The target was a DUF6166 domain-containing protein from Alphaproteobacteria.

Target sequence: MKNYRGDRTIDGVAVTVDGAPLPERTDLLEISRDGFEWSYEGHAPAQLAFAMLVDHFGNPTLAKSHYERFMRDVVANFGNEWEYTSADIDAALGAVAA

Starting nanobody, numbered sequentially along the chain: QVQLQESGGGLVQAGGSLRLSCAASGHTIINATIGWFRQAPGKEREFVGAIRVISGSTSYADSVKDRFTISRDNAKNTVYLEMNNLKPEDTAVYYCAADIGLTRPYYDEKYYDYWGQGTQVTVSS

In silico complex, binder last:
Amino acid sequence: MKNYRGDRTIDGVAVTVDGAPLPERTDLLEISRDGFEWSYEGHAPAQLAFAMLVDHFGNPTLAKSHYERFMRDVVANFGNEWEYTSADIDAALGAVAA
Amino acid sequence: QVQLQESGGGLVQAGGSLRLSCAASGHTIINATIGWFRQAPGKEREFVGAIRVISGSTSYADSVKDRFTISRDNAKNTVYLEMNNLKPEDTAVYYCAADIGLTRPYYDEKYYDYWGQGTQVTVSS
């Protein structure tokens, strides 16, 4: 089970997966050139949603199918310093699909 | 805007059990952390336990671990605190609270945006 975390620091935002930096994966789909953001709907939060789902699924096609809804339902509601797990992602996507 | 309503408090003898309910209205709590806190007279409010509603993952303060269980019923938009082997030290007003932002740390009350009114639990010796 993976643990995703986001922090706002003096030097900008930091997003990790199990303590290591989460890649933005603009190589697979460039949604934003401005890195990750959260707590609102937009391109940077959508990039975060996509990156989280790519890492979670290991399948870019699945991530592309789900990231917009995941952004709206989850990433847009994150507080300044948040935590989300791979079990949370599975449950959230299952709830949405149902 | 979510409203939280605790219920199920009362008087119970030491060693007994109670189940508290935290019913949410106005908004679903599926994407929230729900925390339980308690405050005895003259003391600071303290963390009891929390549940990540979407996954059902739970955490507990050491003082209640193995005696208290948090669960949820997503269809009823409700979280429960099942308290077993109650001790006089558990006497307090119990509050449920919601953190929509999924903020760390989950045990810090300042990150919870919405609070219920509290329900009194009294454990007699």

All structures here were modeled, and every effect on binding is a prediction rather than a measurement.

Step 1 changed the binder's I to L at position 54 and R to F at position 104. I54, in CDR2, had packed against the target's helical D88, A91 and A92, while R104, in CDR3, had contacted target R5 and E81 through E83, with a salt bridge to D7. The variant scored below the starting parent sequence and was dropped. With no reliable pose, neither change could be singled out.

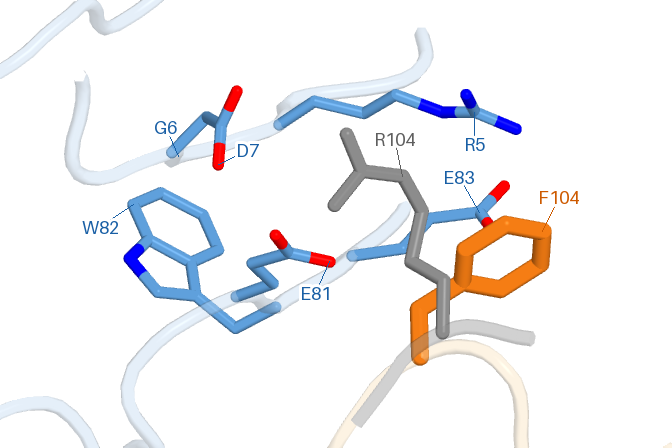
R to F at position 104 near target R5, D7 and E81, with the old side chain gray, the new orange and target residues blue. In every panel, a dashed line is a polar contact in that particular model; the text counts only contacts that most of the models share.

Step 2 introduced L to M at position 102 and T to S at position 103, both in CDR3. L102 had rested on target F78 and Y84 and made a backbone hydrogen bond with E83; T103 had only grazed G79, E81 and W82. Predicted binding was greatly improved, and this became the parent sequence. M102 kept the E83 bond and Y84 packing but lost F78, and S103 remained peripheral. Flexible methionine may have fitted more comfortably, though the contacts did not explain the gain.

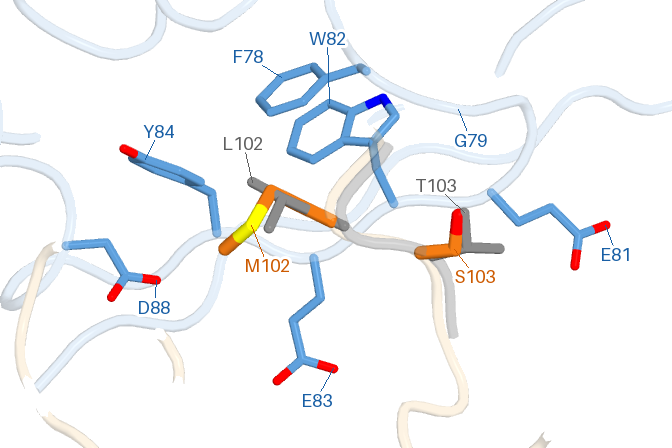
L to M at position 102 and T to S at position 103, with target F78, E81, E83 and Y84.

In step 3, G became P at position 101 and S became R at position 103. G101 had formed a backbone hydrogen bond with the target's loop residue G79, and S103 had brushed the same area. The calculation strongly disfavored the pair and gave no dependable complex. Proline lacks an amide hydrogen and restricts the backbone, which may have disturbed the G79 pairing.

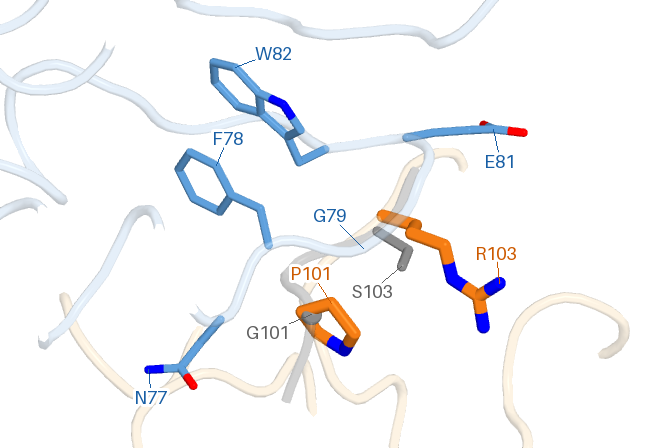
G to P at position 101 and S to R at position 103, near target G79, E81 and W82.

Step 4 combined R to E at position 52 with G to R at position 101. R52, in CDR2, had formed a salt bridge with target D88 and a hydrogen bond to the E83 backbone; G101 had paired with G79. These changes were expected to reduce affinity sharply, and the binder could not be placed reliably. Glutamate would plausibly be repelled by the acidic D88.

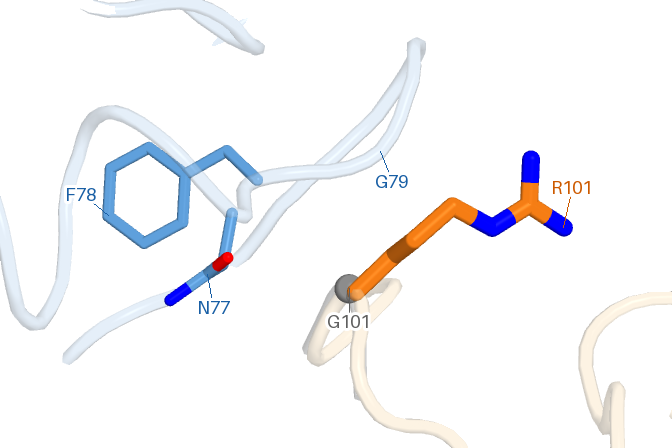
G to R at position 101, overlaid on the parent pose beside target N77, F78 and G79.

Step 5 tried N to E at position 31, G to Y at position 101 and Y to F at position 111. Besides G101's bond to G79, the old contacts were faint: CDR1's N31 with target D73 and V74, and CDR3's Y111 with E81. The result scored far below the parent sequence, without a trustworthy pose. Added negative charge near D73 or bulk near G79 could have been responsible.

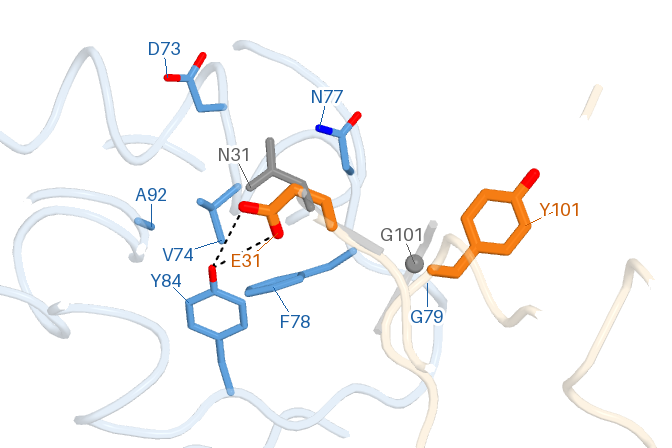
G to Y at position 101 and N to E at position 31, with target D73, V74 and G79.

For step 6, the changes were R to V at position 52, G to Y at position 101 and R to E at position 104. The old residues had engaged target D88, G79 and D7, respectively. The set was predicted to be highly deleterious, and its placement was uncertain. Removing two positive charges and adding a negative one probably suited this acidic surface poorly.

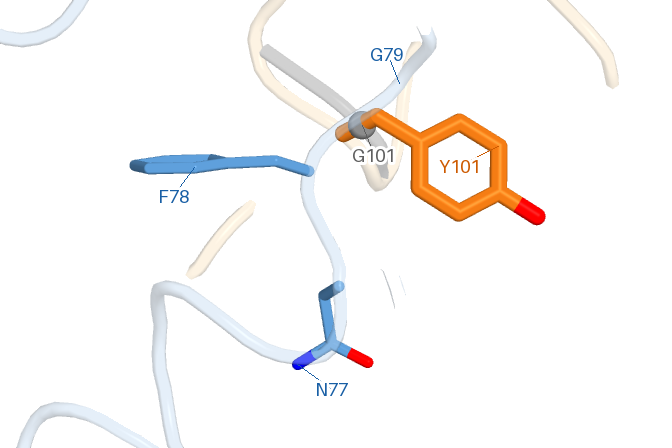
G to Y at position 101, overlaid on the parent pose near target N77, F78 and G79.

Step 7 made two CDR3 changes, I to N at position 100 and P to Y at position 105. I100 had skimmed target N77, and P105 had had no consistent partner. The calculation favored this variant, which became the parent sequence. Y105 now packed on target E81, N100 stayed marginal, and binder R104 lost its packing on W82. The aromatic ring's added contact was a plausible, though unisolated, source of the gain.

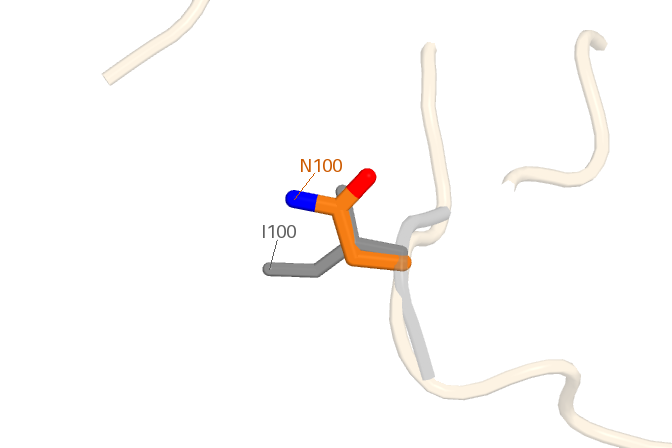
I to N at position 100, with no target residue close enough to be drawn.

Step 8 brought R to V at position 52, S to A at position 103 and R to V at position 104. The arginines had bridged to target D88 and D7, while S103 had lightly touched E81 and W82. Predicted binding was greatly reduced, with no credible pose. Short nonpolar valines could not have supplied hydrogen bonds to either aspartate.

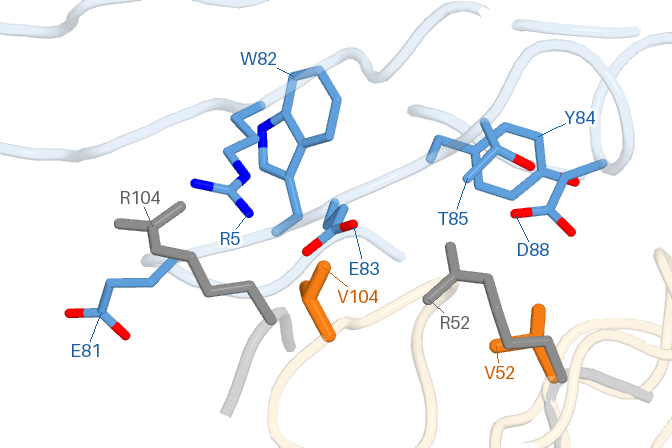
R to V at positions 104 and 52, overlaid on the parent pose with target R5, E81, E83 and D88.

Step 9 changed S to R at position 55, M to L at position 102 and Y to P at position 105. S55, in CDR2, had hydrogen-bonded to target D88, M102 had packed on Y84, and Y105 on E81. The variant scored well below the parent sequence and lacked a reliable pose. Both CDR3 changes undid parts of earlier gains, and arginine may have been too large for position 55.

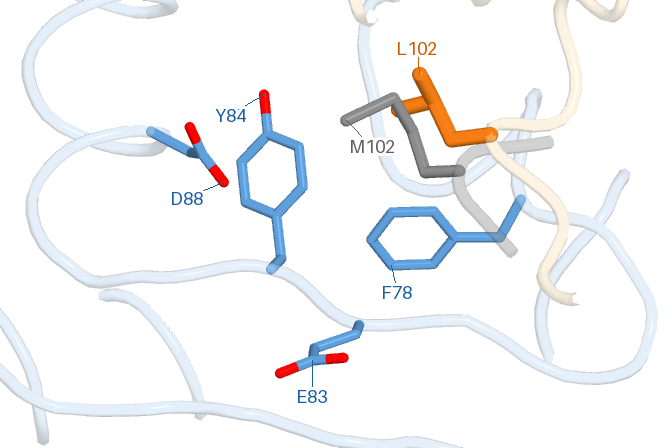
M to L at position 102, with target F78, E83 and Y84.

In step 10, R became I at position 52, S became D at position 55 and G became H at position 101. R52 and S55 had both held target D88, and G101 had bonded to G79. A large loss of affinity was expected, and the modeled arrangement was unreliable. D88 would have lost its positive partner and gained a negative neighbor, a likely penalty.

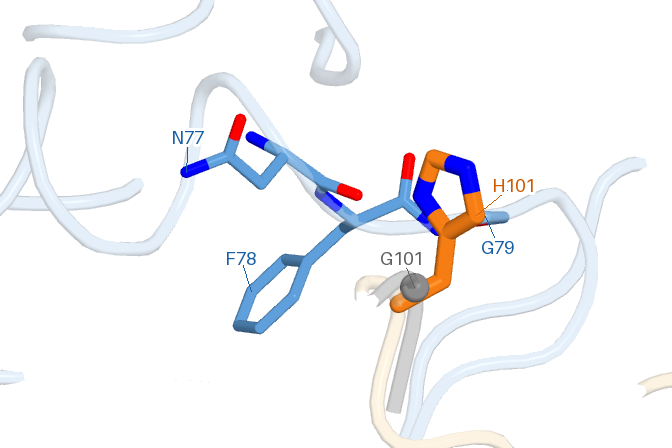
G to H at position 101, overlaid on the parent pose beside target N77, F78 and G79.

Step 11 paired I to M at position 54 with R to Y at position 104. I54 had lain against target D88, A91 and A92; R104 had bridged to D7 while sitting near the like-charged R5. The pair was strongly disfavored by the calculation. No convincing complex emerged, so the cost could not be divided between the two changes.

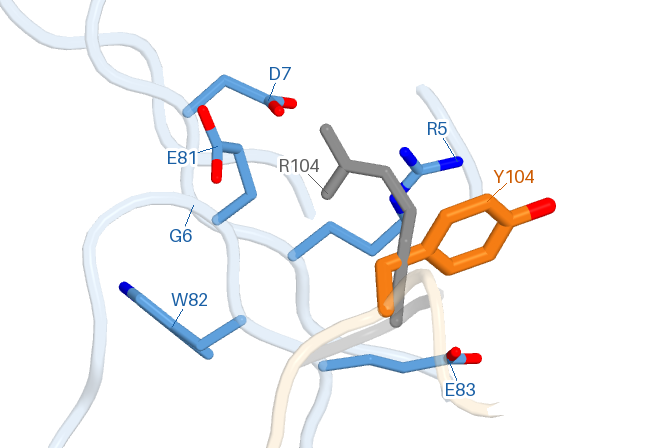
R to Y at position 104, with target R5, D7 and E81 through E83.

Step 12 tested G to L at position 101 and Y to T at position 111, where the old residues had bonded to target G79 and grazed E81, respectively. Predicted binding was reduced. L101 nevertheless kept the backbone bond and packed on G79, while T111 had no lasting contact. Glycine was thus not required for that bond, and the loss may have reflected loop strain or the smaller residue at 111.

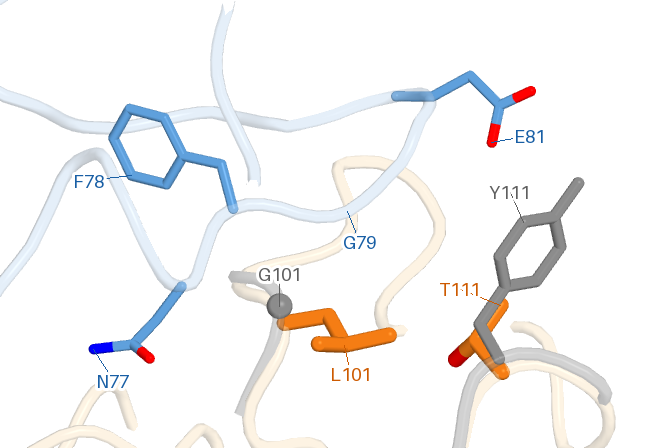
G to L at position 101 and Y to T at position 111, near target G79 and E81.

The changes in step 13 were R to L at position 52 and Y to G at position 105. R52 had reached target D88 and the E83 backbone, and Y105 had covered E81. The combination was predicted to be severely deleterious and yielded no dependable pose. Leucine could not form the salt bridge, and glycine offered nothing to pack, so both may have contributed.

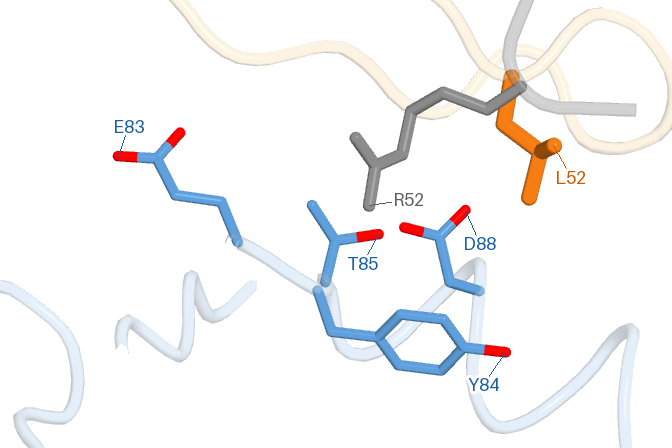
R to L at position 52, with target E83, Y84, T85 and D88.

Step 14 introduced S to V at position 55 and G to I at position 101, replacing the hydrogen-bond partners of target D88 and G79. It scored far below the parent sequence, with the binding mode unresolved. Valine lacks serine's hydroxyl, and a branched isoleucine may have constrained CDR3.

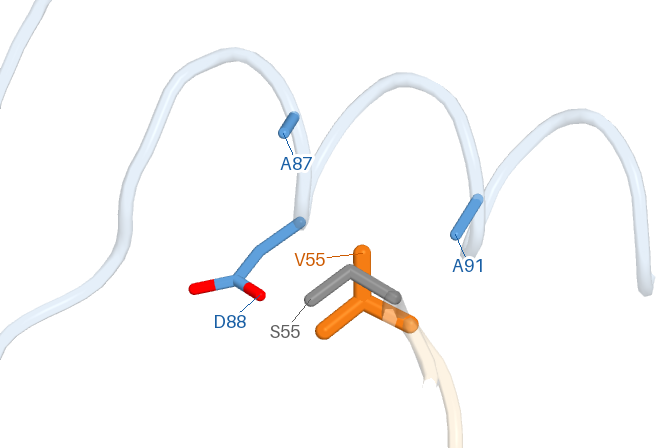
S to V at position 55, beside target A87, D88 and A91.

Step 15 combined N to S at position 31, R to S at position 104 and Y to F at position 105. N31 had brushed target D73, V74 and Y84, R104 had spanned R5, D7, E81 and E83, and Y105 had rested on E81. Predicted binding fell steeply, and no pose was trustworthy. Serine at 104 was perhaps too short to cover those strands.

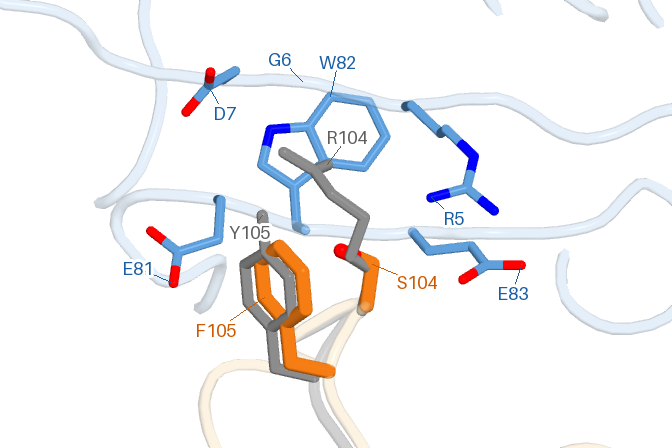
R to S at position 104 and Y to F at position 105, with target R5, D7 and E81.

In step 16 came R to Y at position 52, I to L at position 54 and Y to F at position 111. R52 and I54 had met the target helix around D88, while Y111 had only skimmed E81. The calculation heavily disfavored the set and could not position the binder reliably. Losing the salt bridge or reshaping the helix packing might each explain this.

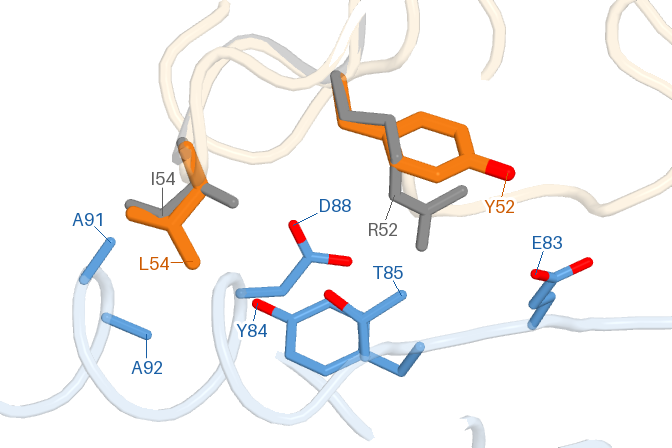
I to L at position 54 and R to Y at position 52, overlaid on the parent pose with target D88, A91 and A92.

Step 17 changed R to V at position 52 and M to R at position 102, whose side chains had contacted target D88 and Y84, respectively. The changes were expected to reduce affinity greatly and left no credible complex. Beyond the missing salt bridge, a charge at 102 probably suited its aromatic surroundings poorly.

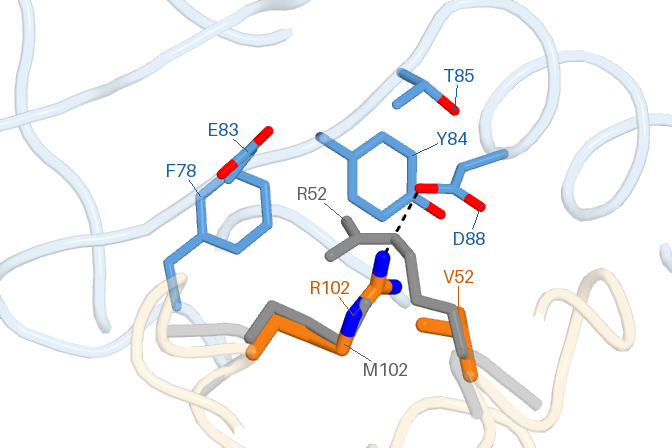
M to R at position 102 and R to V at position 52, with target F78, Y84 and D88.

Step 18 made the changes N to I at position 100, R to Y at position 104 and Y to K at position 111. N100 and Y111 had grazed target N77 and E81, and R104 had bridged to D7 beside R5. The variant scored above the parent sequence and replaced it. Y104 hydrogen-bonded to D7 and packed on R5 and E81 through E83, although its backbone bond to E81 was gone. K111 formed a salt bridge with E81, binder S103 gained a hydrogen bond to E81, and I100 stayed peripheral. Relieving repulsion from R5 while placing positive charge by E81 may have helped. The same tyrosine had appeared in step 11, suggesting that the loss there came from M54 or from the different context.

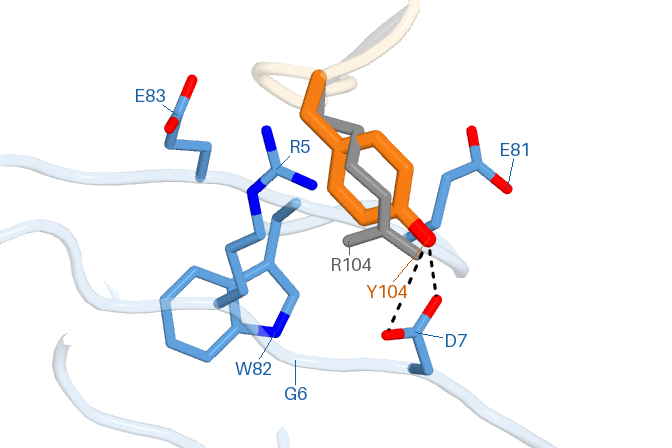
R to Y at position 104, among target R5, D7, E81, W82 and E83.

This variant was the best overall, scoring far above the start with a confidently modeled interface. It retained M102, S103, Y104, Y105 and K111 as changes.

Final sequence: QVQLQESGGGLVQAGGSLRLSCAASGHTIINATIGWFRQAPGKEREFVGAIRVISGSTSYADSVKDRFTISRDNAKNTVYLEMNNLKPEDTAVYYCAADIGMSYYYYDEKKYDYWGQGTQVTVSS

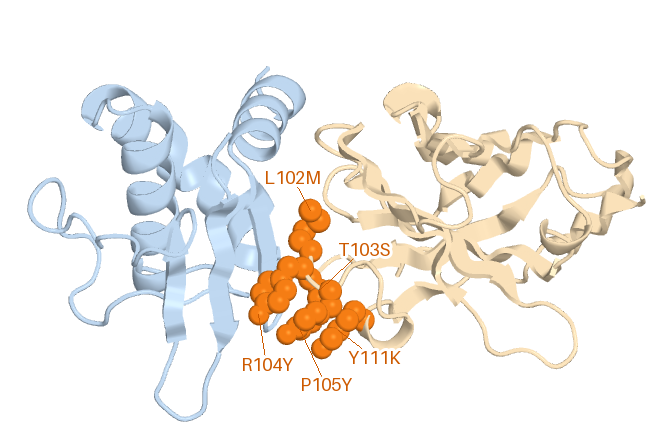
The final complex, with the target pale blue, the binder pale orange and side chains differing from the start as orange spheres.

The predictions favored a binder that met this acidic surface with positive charges and hydrogen-bond donors. In CDR2, that meant arginine at 52 for target D88 and E83, a small hydroxyl at 55 for D88, and isoleucine at 54 against A91 and A92. In CDR3, they favored glycine at 101 pairing with G79, methionine at 102 on Y84 with its backbone bonded to E83, and a neutral aromatic donor at 104 between R5 and D7. Target E81 was best surrounded by serine at 103, tyrosine at 105 and lysine at 111, while N31 in CDR1 added a bond to the D73 backbone.

The calculation disfavored every variant that replaced R52, I54, S55 or G101, added an acidic residue, or put a short side chain at 104. Because changes always came in groups, these preferences remained inferences about individual positions.